Engineer: The target is the bacterial damage-inducible protein DinB: MTISELFLPEFEQEVASTRRTLERVPDDRFDWRPHEKSMTMGALATHVANIPSWARVVIETDAFDVIGPDGKTVRAPEVASREELLKLFEQNVEAARRAIAAASDEELAKAWALRAGEQTLFTAPRFAVLRRMVFNHLIHHRAQLGVYLRLNGIPVPSVYGPSADEA

The starting binder is an antibody Fv: VH: QVQLVQSGAEVKKPGASVKVSCKASGYTFTDLYIHWVRQAPGQGLEWMGWINAKNGVTNYAQKVQGRVTMTADTSTSTAYMDLRSLRSDDTAVYYCARFPSRGYPSVWGQGTTVTVSS VL: DIVMTQTPLSLSVTPGQPASISCKSSQSVLEFFDTKYLYWYLQKPGQPPQLLIYEASNRASGVPDRFSGSGSGTDFTLKISRVEAEDVGIYYCMQSHLTTRTFGQGTKVEIK

Predicted complex (target, then binder):
């Protein structure tokens, strides 16, 4: 069984659960946050929707530099509505699916680097980066988003088992 | 032998500008950034910014933003720091440096004293 | 903006005795895969700074093993197990935070 054959079924399951969670994000609460030091709901939801885009980046490049051509840290713009959020998510998921499906074990064993200009932040095999930066990262922030939904009185979808709102 | 050699001391009046050079040798100039750090008399080190010697991209510390221009000439392996609209509190020793990066040691120039006085 | 606070600002040490310098960051120092972007420099009198410790705990080439660095999060420490006359100077911590670098205010070490 290849790494791609192992990852793809997990990816599809996590995507399905993430989609259900993103569908619950209310348009009128994008600026809400639980604490002054926390992300807004809009920022967190956009971050969740954007995480799958890293799968293609990790697989199809040797490195990513977080310092853009203006000498500043690269930032993804936030989206302003649930409609835009889901569109972003579906585009990122489709690109990620294709990249994971095409990846060989040989390529996934090769090193990939995250850089801040001249400084390497880390280097790891692509499969380990996919595990940490895509799968685990998605699950982590999706769980945070579920807490945001609960705090706003919005039904929380079942993930890996029932929630108080779903069997 | 990796070296950063800077231009000589400068004395300037308020409102003038100064351009300090930093010539690199002993490594591939375009592989690493050049950082600029200054130190006022009796004071600590203050980071001013960096330049990517390969493509000329820069980032400046907020305190000097708008008054500083950093450039690099790859044909001479020389970095430059141009500080404009000088004030008396710009009196300092100015260093160019390579900061530690994976596989590359830190290297500092000898420093250039800039004195701003009327 | 990130602020790096060193304590003490001045330290007078009898030769052969230990010294300890604290560096506290206003925000957690950047860390990836157990690599902490915190650095220590020594500036001897009349000289440019020289690197002592990189990535919080690694000695730079040629630095004696009496120097050690430790810490995480916001709190970092440089220790000199036995201060020698050649260790006189000003010690700076510095953090690397993506596009910016920030120095502590310095700790002057003198021989008693």

Where do they meet?

Analyst: Mainly at the target's strands and turn from L114 to F122, its loop around I67, and helix residue R132. Binder residues carry H: or L: for heavy or light chain, numbered sequentially along each; target residues have no prefix. All structures and outcomes here are computed predictions, untested by experiment.

Engineer: H:L32 grazes E118, and H:S101 hydrogen-bonds to its backbone. Would H:L32->R with H:S101->R strengthen the predicted grip?

Analyst: No, predicted binding stays roughly where it was, so the start remains the working design. H:R32 forms a salt bridge with E118, but the hydrogen bonds from H:S101 and H:H35 to that residue disappear. Gain and losses may cancel.

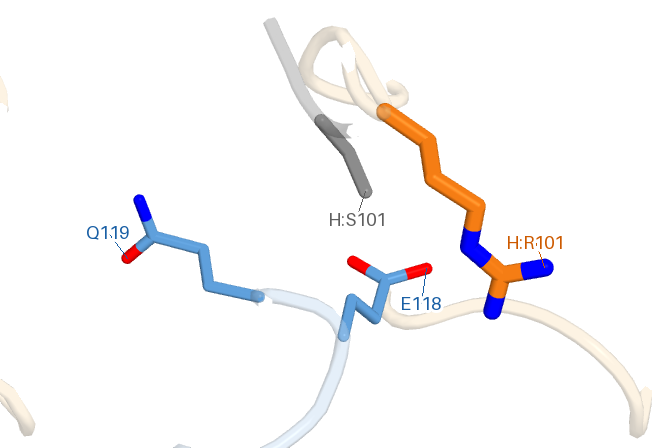
H:S101->R near E118 and Q119, with the old side chain gray, the new one orange and target residues blue. The close-ups each come from a single predicted structure, whose polar contacts are dashed; the description keeps to bonds found in a majority of the models.

Engineer: H:Y33 lies against G117 and E118, with a backbone hydrogen bond to E118; L:L30 brushes L121. Would H:Y33->R with L:L30->S be expected to raise or lower binding?

Analyst: Lower it sharply, most likely. No reliable structure emerges, though the target's turn may need that aromatic ring against it.

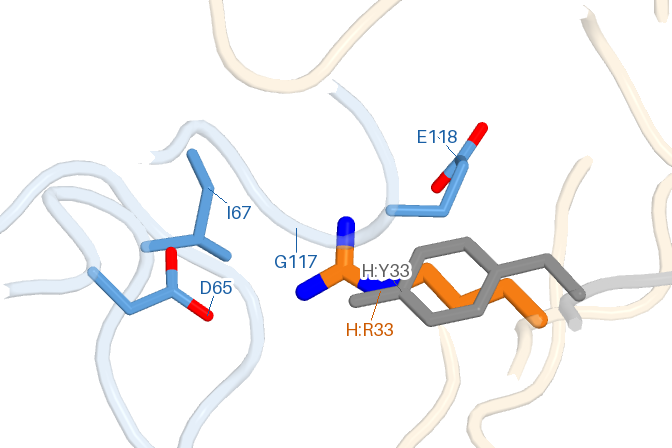
H:Y33->R near I67, G117 and E118.

Engineer: H:T58 skims D70 and G71, while L:F33 rests on F122 and R132. With H:T58->R and L:F33->Y, do we lose modelled affinity?

Analyst: Yes, predicted affinity falls. The binder's placement is uncertain, so contacts cannot explain why.

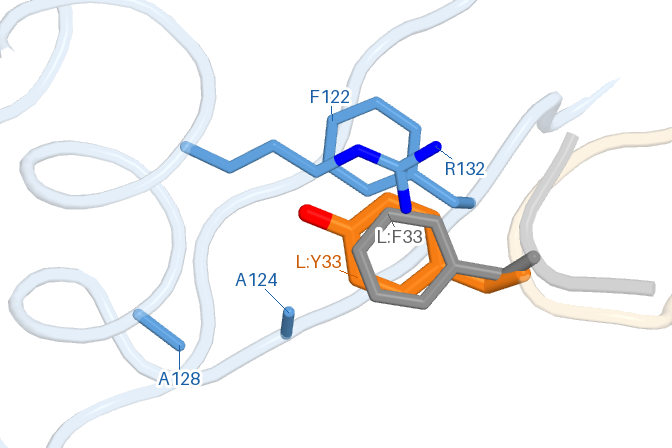
L:F33->Y near F122, A124, A128 and R132.

Engineer: L:Y37 contacts Q119 and L121 and hydrogen-bonds to the backbone of T120 and L121. After L:Y37->F, plus H:Y33->D at the G117–E118 turn, how well is it expected to bind?

Analyst: Probably less well than before. The geometry is unresolved, but aspartate could repel E118.

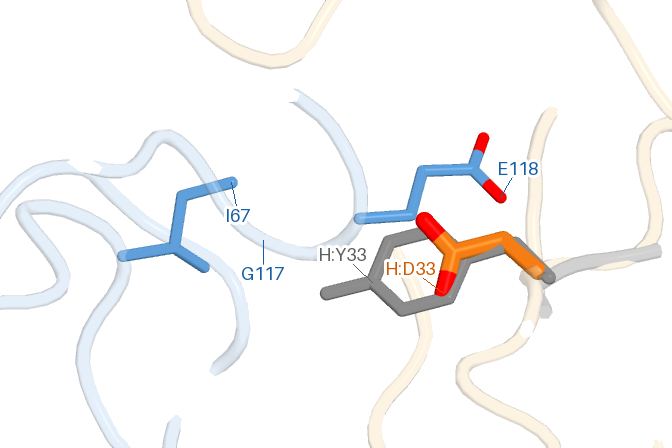
H:Y33->D, overlaid on the working design's pose, near I67, G117 and E118.

Engineer: H:S101 bonds to E118's backbone, and L:L98 lightly touches V66, I67, T73, A116 and L121. Is complex formation favoured or disfavoured by H:S101->Y with L:L98->F?

Analyst: Strongly disfavoured, in the prediction. There is no dependable arrangement to inspect; the larger rings may crowd the interface.

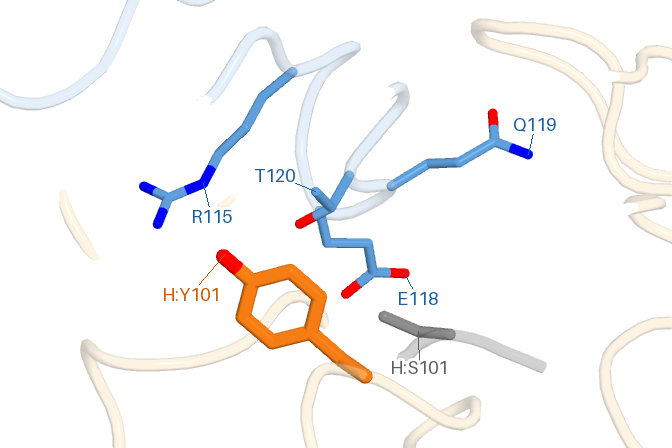
H:S101->Y near R115, E118, Q119 and T120.

Engineer: Back to the pair that graze E118 and bond to its backbone. Is H:L32->H with H:S101->D an upgrade?

Analyst: Yes, a predicted upgrade, and both enter the working design. H:H32 still only grazes E118, while H:D101, in CDR-H3, meets Q119 and T120 and hydrogen-bonds to T120's side chain and backbone. Those bonds plausibly outweigh losing H:W50's contact with G71 and L:Y37's bond to T120, although neither change is isolated.

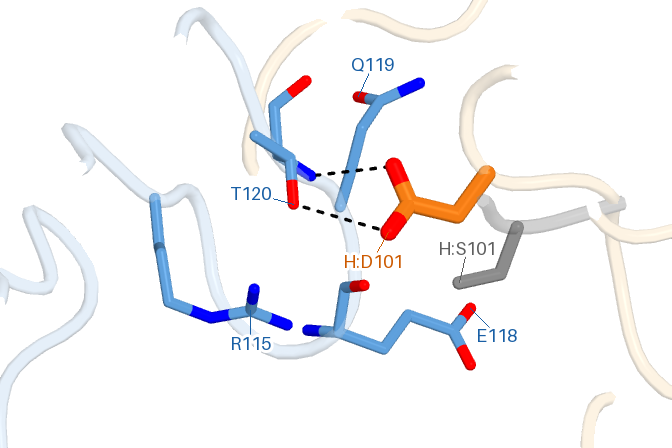
H:S101->D near R115, E118, Q119 and T120.

Engineer: H:Y33 covers the turn, H:R102 leans on T120, and L:D34 has no stable contact. Would H:Y33->S, H:R102->K and L:D34->G strengthen the predicted grip?

Analyst: No, the modelled grip weakens greatly. No trustworthy complex appears, but losing the ring over the turn is again a possible cause.

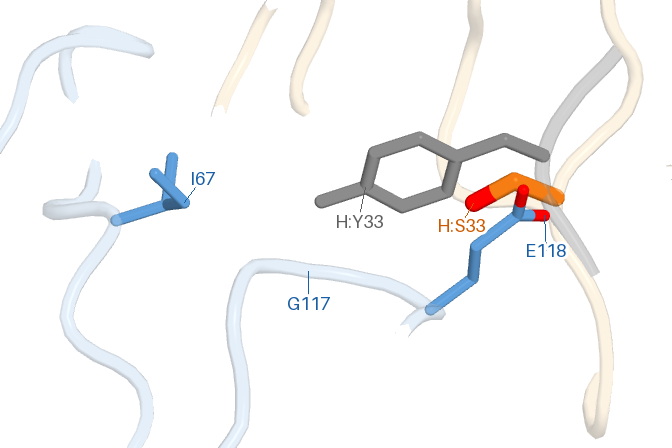
H:Y33->S near I67, G117 and E118.

Engineer: H:Y104 has no lasting target contact, L:F33 touches F122 and R132, and L:Y37 contacts Q119 and L121, bonding to the latter's backbone. Would H:Y104->I, L:F33->L and L:Y37->F be expected to raise or lower binding?

Analyst: Raise it, most likely, so all three carry forward. H:I104 makes no regular contact, and L:L33 and L:F37 keep the same packing partners. The tyrosine's hydrogen bond appears dispensable, but the contacts don't explain the gain.

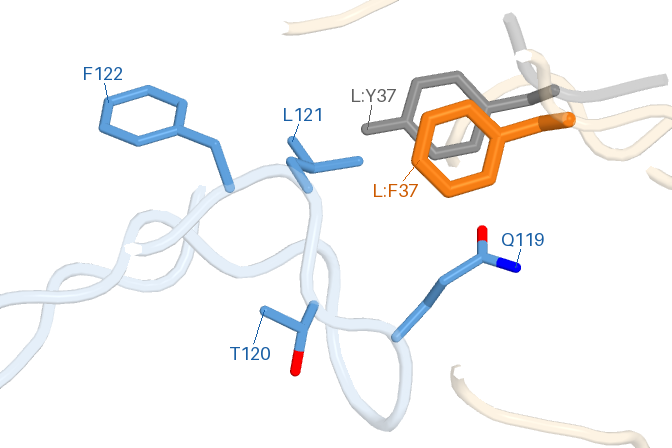
L:Y37->F near Q119, T120, L121 and F122.

Engineer: H:Y33 still covers G117 and E118, and L:L33 meets F122 and R132. If this step makes H:Y33->D and L:L33->F, do we lose predicted affinity?

Analyst: Yes, computed affinity falls. L:F33 keeps those partners, and H:N59 gains a bond to G71's backbone. H:D33 bonds to E118's backbone but loses G117 and puts like charges together, a likely penalty.

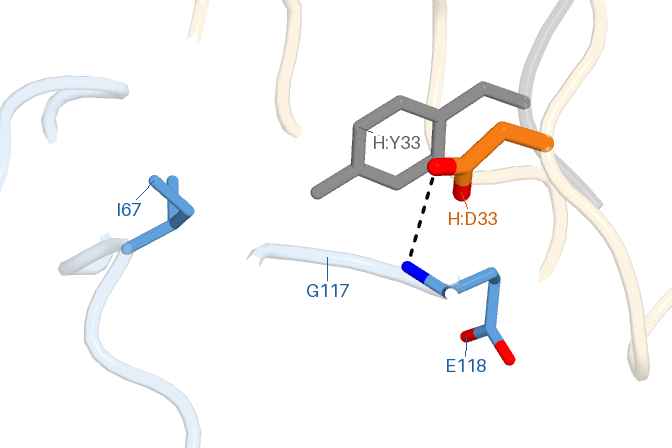
H:Y33->D near I67, G117 and E118.

Engineer: H:H35 hydrogen-bonds to E118, and L:R101 forms a salt bridge with it. After H:H35->K and L:R101->L, how well is it predicted to bind?

Analyst: Probably far less well. The prediction doesn't settle on a placement. Both partners of E118's carboxylate are replaced, and lysine presumably cannot stand in for them.

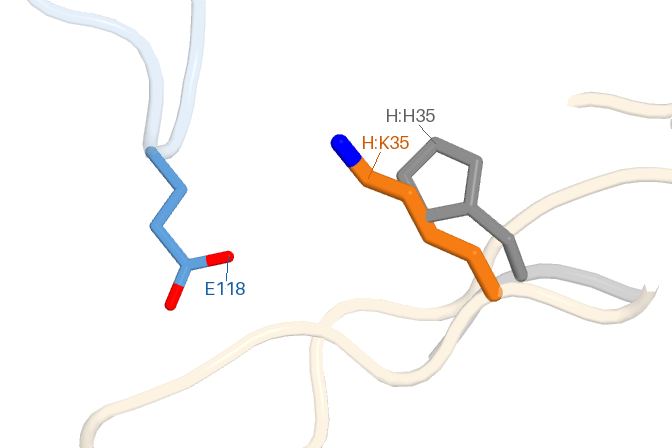
H:H35->K near E118.

Engineer: L:F37 touches Q119 and L121; in CDR-L3, L:L98 touches T73 and L121, and L:T99 touches I67 and K72. Do L:F37->Y, L:L98->F and L:T99->V favour or disfavour the complex?

Analyst: They are predicted to disfavour it. L:Y37 regains its backbone bonds but loses Q119, L:V99 keeps the same neighbours, and L:F98 trades L121 for V66. Poorer packing on the strand may outweigh the added hydrogen bonds, including those from H:N59 and L:R101.

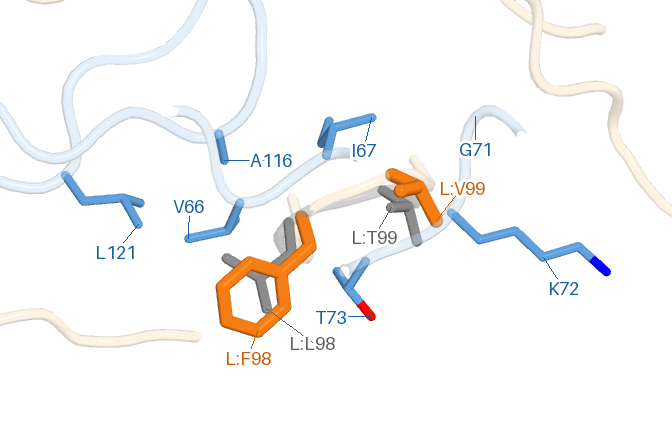
L:L98->F and L:T99->V near V66, I67, K72, T73 and L121.

Engineer: L:L98 spans T73 and L121, and L:R101 pairs with E118. Is L:L98->A with L:R101->K an upgrade?

Analyst: No, a large predicted downgrade. L:A98 makes only glancing contacts, and L:K101 brushes Q119 with no salt bridge to E118. Alanine seems too short, and positive charge alone apparently cannot replace arginine's reach and shape.

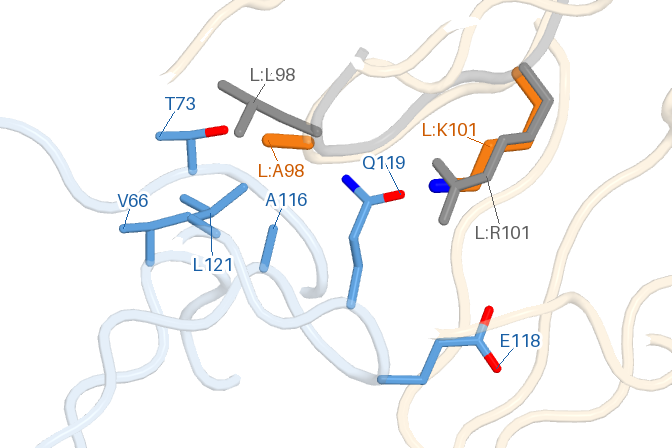
L:L98->A and L:R101->K near T73, E118, Q119 and L121.

Engineer: H:D101 now has a salt bridge with R115 besides its hold on Q119 and T120. L:F32 sits against L114, L121 and F122. Would H:D101->L with L:F32->W strengthen the modelled grip?

Analyst: No, the grip is expected to weaken. L:W32 keeps the same partners, but H:L101 only rests on E118, and H:R102 leaves T120. Leucine's inability to make aspartate's polar bonds is the likelier cause.

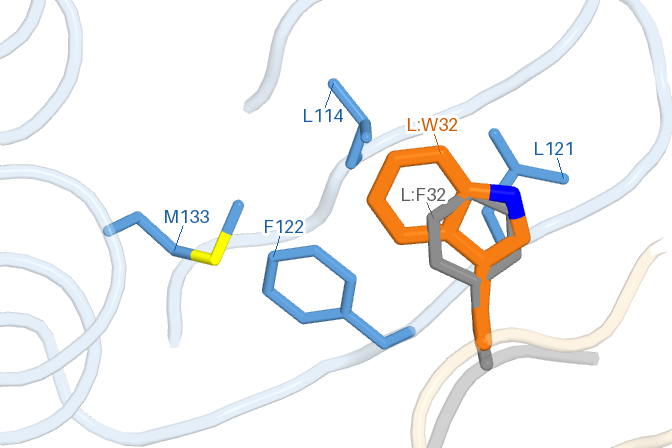
L:F32->W near L114, L121, F122 and M133.

Engineer: H:W50 contacts I67 and G71, L:F32 covers L114, L121 and F122, and L:L98 meets T73 and L121. Would H:W50->L, L:F32->Y and L:L98->Q be expected to raise or lower binding?

Analyst: Lower it, most likely. L:Y32 keeps its neighbours, and L:Q98 touches I67 and hydrogen-bonds to T73 but leaves L121. H:L50 loses steady contact, H:V57 loses P69, and L:Y39 loses its bond to Q119. Reduced hydrophobic packing may be responsible.

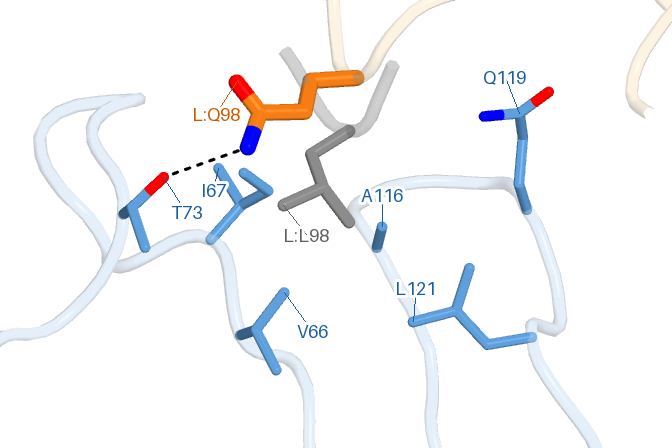
L:L98->Q near V66, I67, T73 and L121.

Engineer: In CDR-L1, L:F32 contacts L114, L121 and F122, and L:L33 contacts F122 and R132. Is complex formation favoured or disfavoured by L:F32->V with L:L33->W?

Analyst: Favoured, by prediction, and both join the working design. L:V32 gives up L114, while L:W33 adds A124 and V129. The broad indole probably buries more surface between strand and helix, perhaps helped by its smaller neighbour.

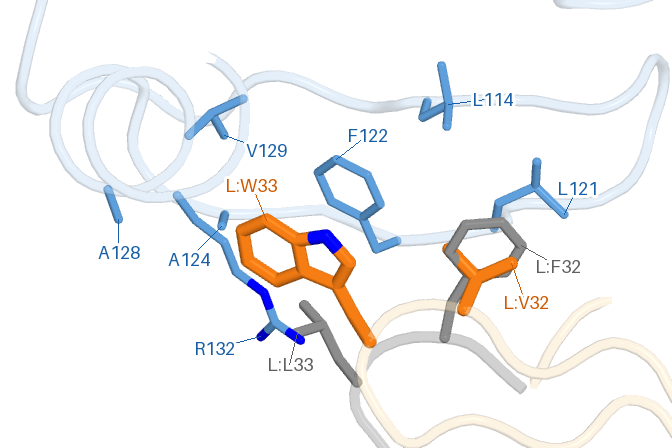
L:L33->W and L:F32->V near L114, L121, F122, A124, V129 and R132.

Engineer: Which design is best overall?

Analyst: That last one, predicted to bind far better than the start, with a confidently modelled interface: VH: QVQLVQSGAEVKKPGASVKVSCKASGYTFTDHYIHWVRQAPGQGLEWMGWINAKNGVTNYAQKVQGRVTMTADTSTSTAYMDLRSLRSDDTAVYYCARFPDRGIPSVWGQGTTVTVSS VL: DIVMTQTPLSLSVTPGQPASISCKSSQSVLEVWDTKFLYWYLQKPGQPPQLLIYEASNRASGVPDRFSGSGSGTDFTLKISRVEAEDVGIYYCMQSHLTTRTFGQGTKVEIK

Relative to the start, it carries H:L32->H, H:S101->D, H:Y104->I, L:F32->V, L:F33->W and L:Y37->F.

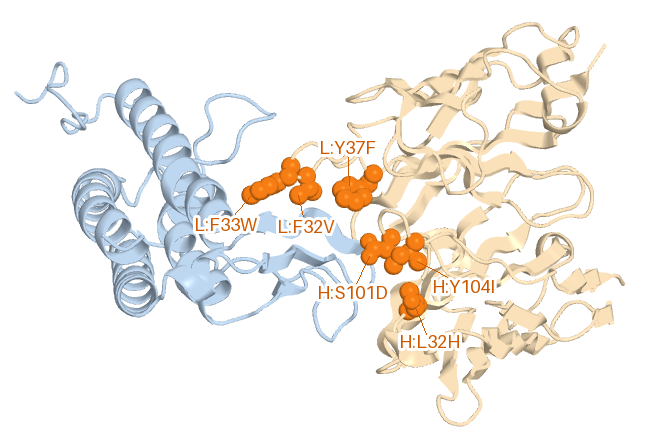
The whole final complex, with the target pale blue, the binder pale orange and side chains that differ from the start as orange spheres.

Engineer: What does this target want from a binder?

Analyst: Around the turn, the predictions favour an aromatic cover and well-placed polar groups: H:Y33 over G117 and E118, H:H35 bonding to E118, L:Y39 and L:S96 to Q119, and H:D101 to T120. They also favour keeping L:R101, though its salt bridge isn't among the final contacts.

Elsewhere they favour fitted hydrophobic packing: L:V32, L:F37 and L:L98 around L121, L:W33 reaching from F122 to the helix, H:W50 and L:T99 on I67, and H:V57 on P69.

They disfavour designs that replace H:Y33 with a charged or small residue, remove E118's partners, make H:D101 nonpolar, shrink H:W50, or make L:L98 aromatic, tiny or polar. Every step combines changes, so each single-position preference remains an inference.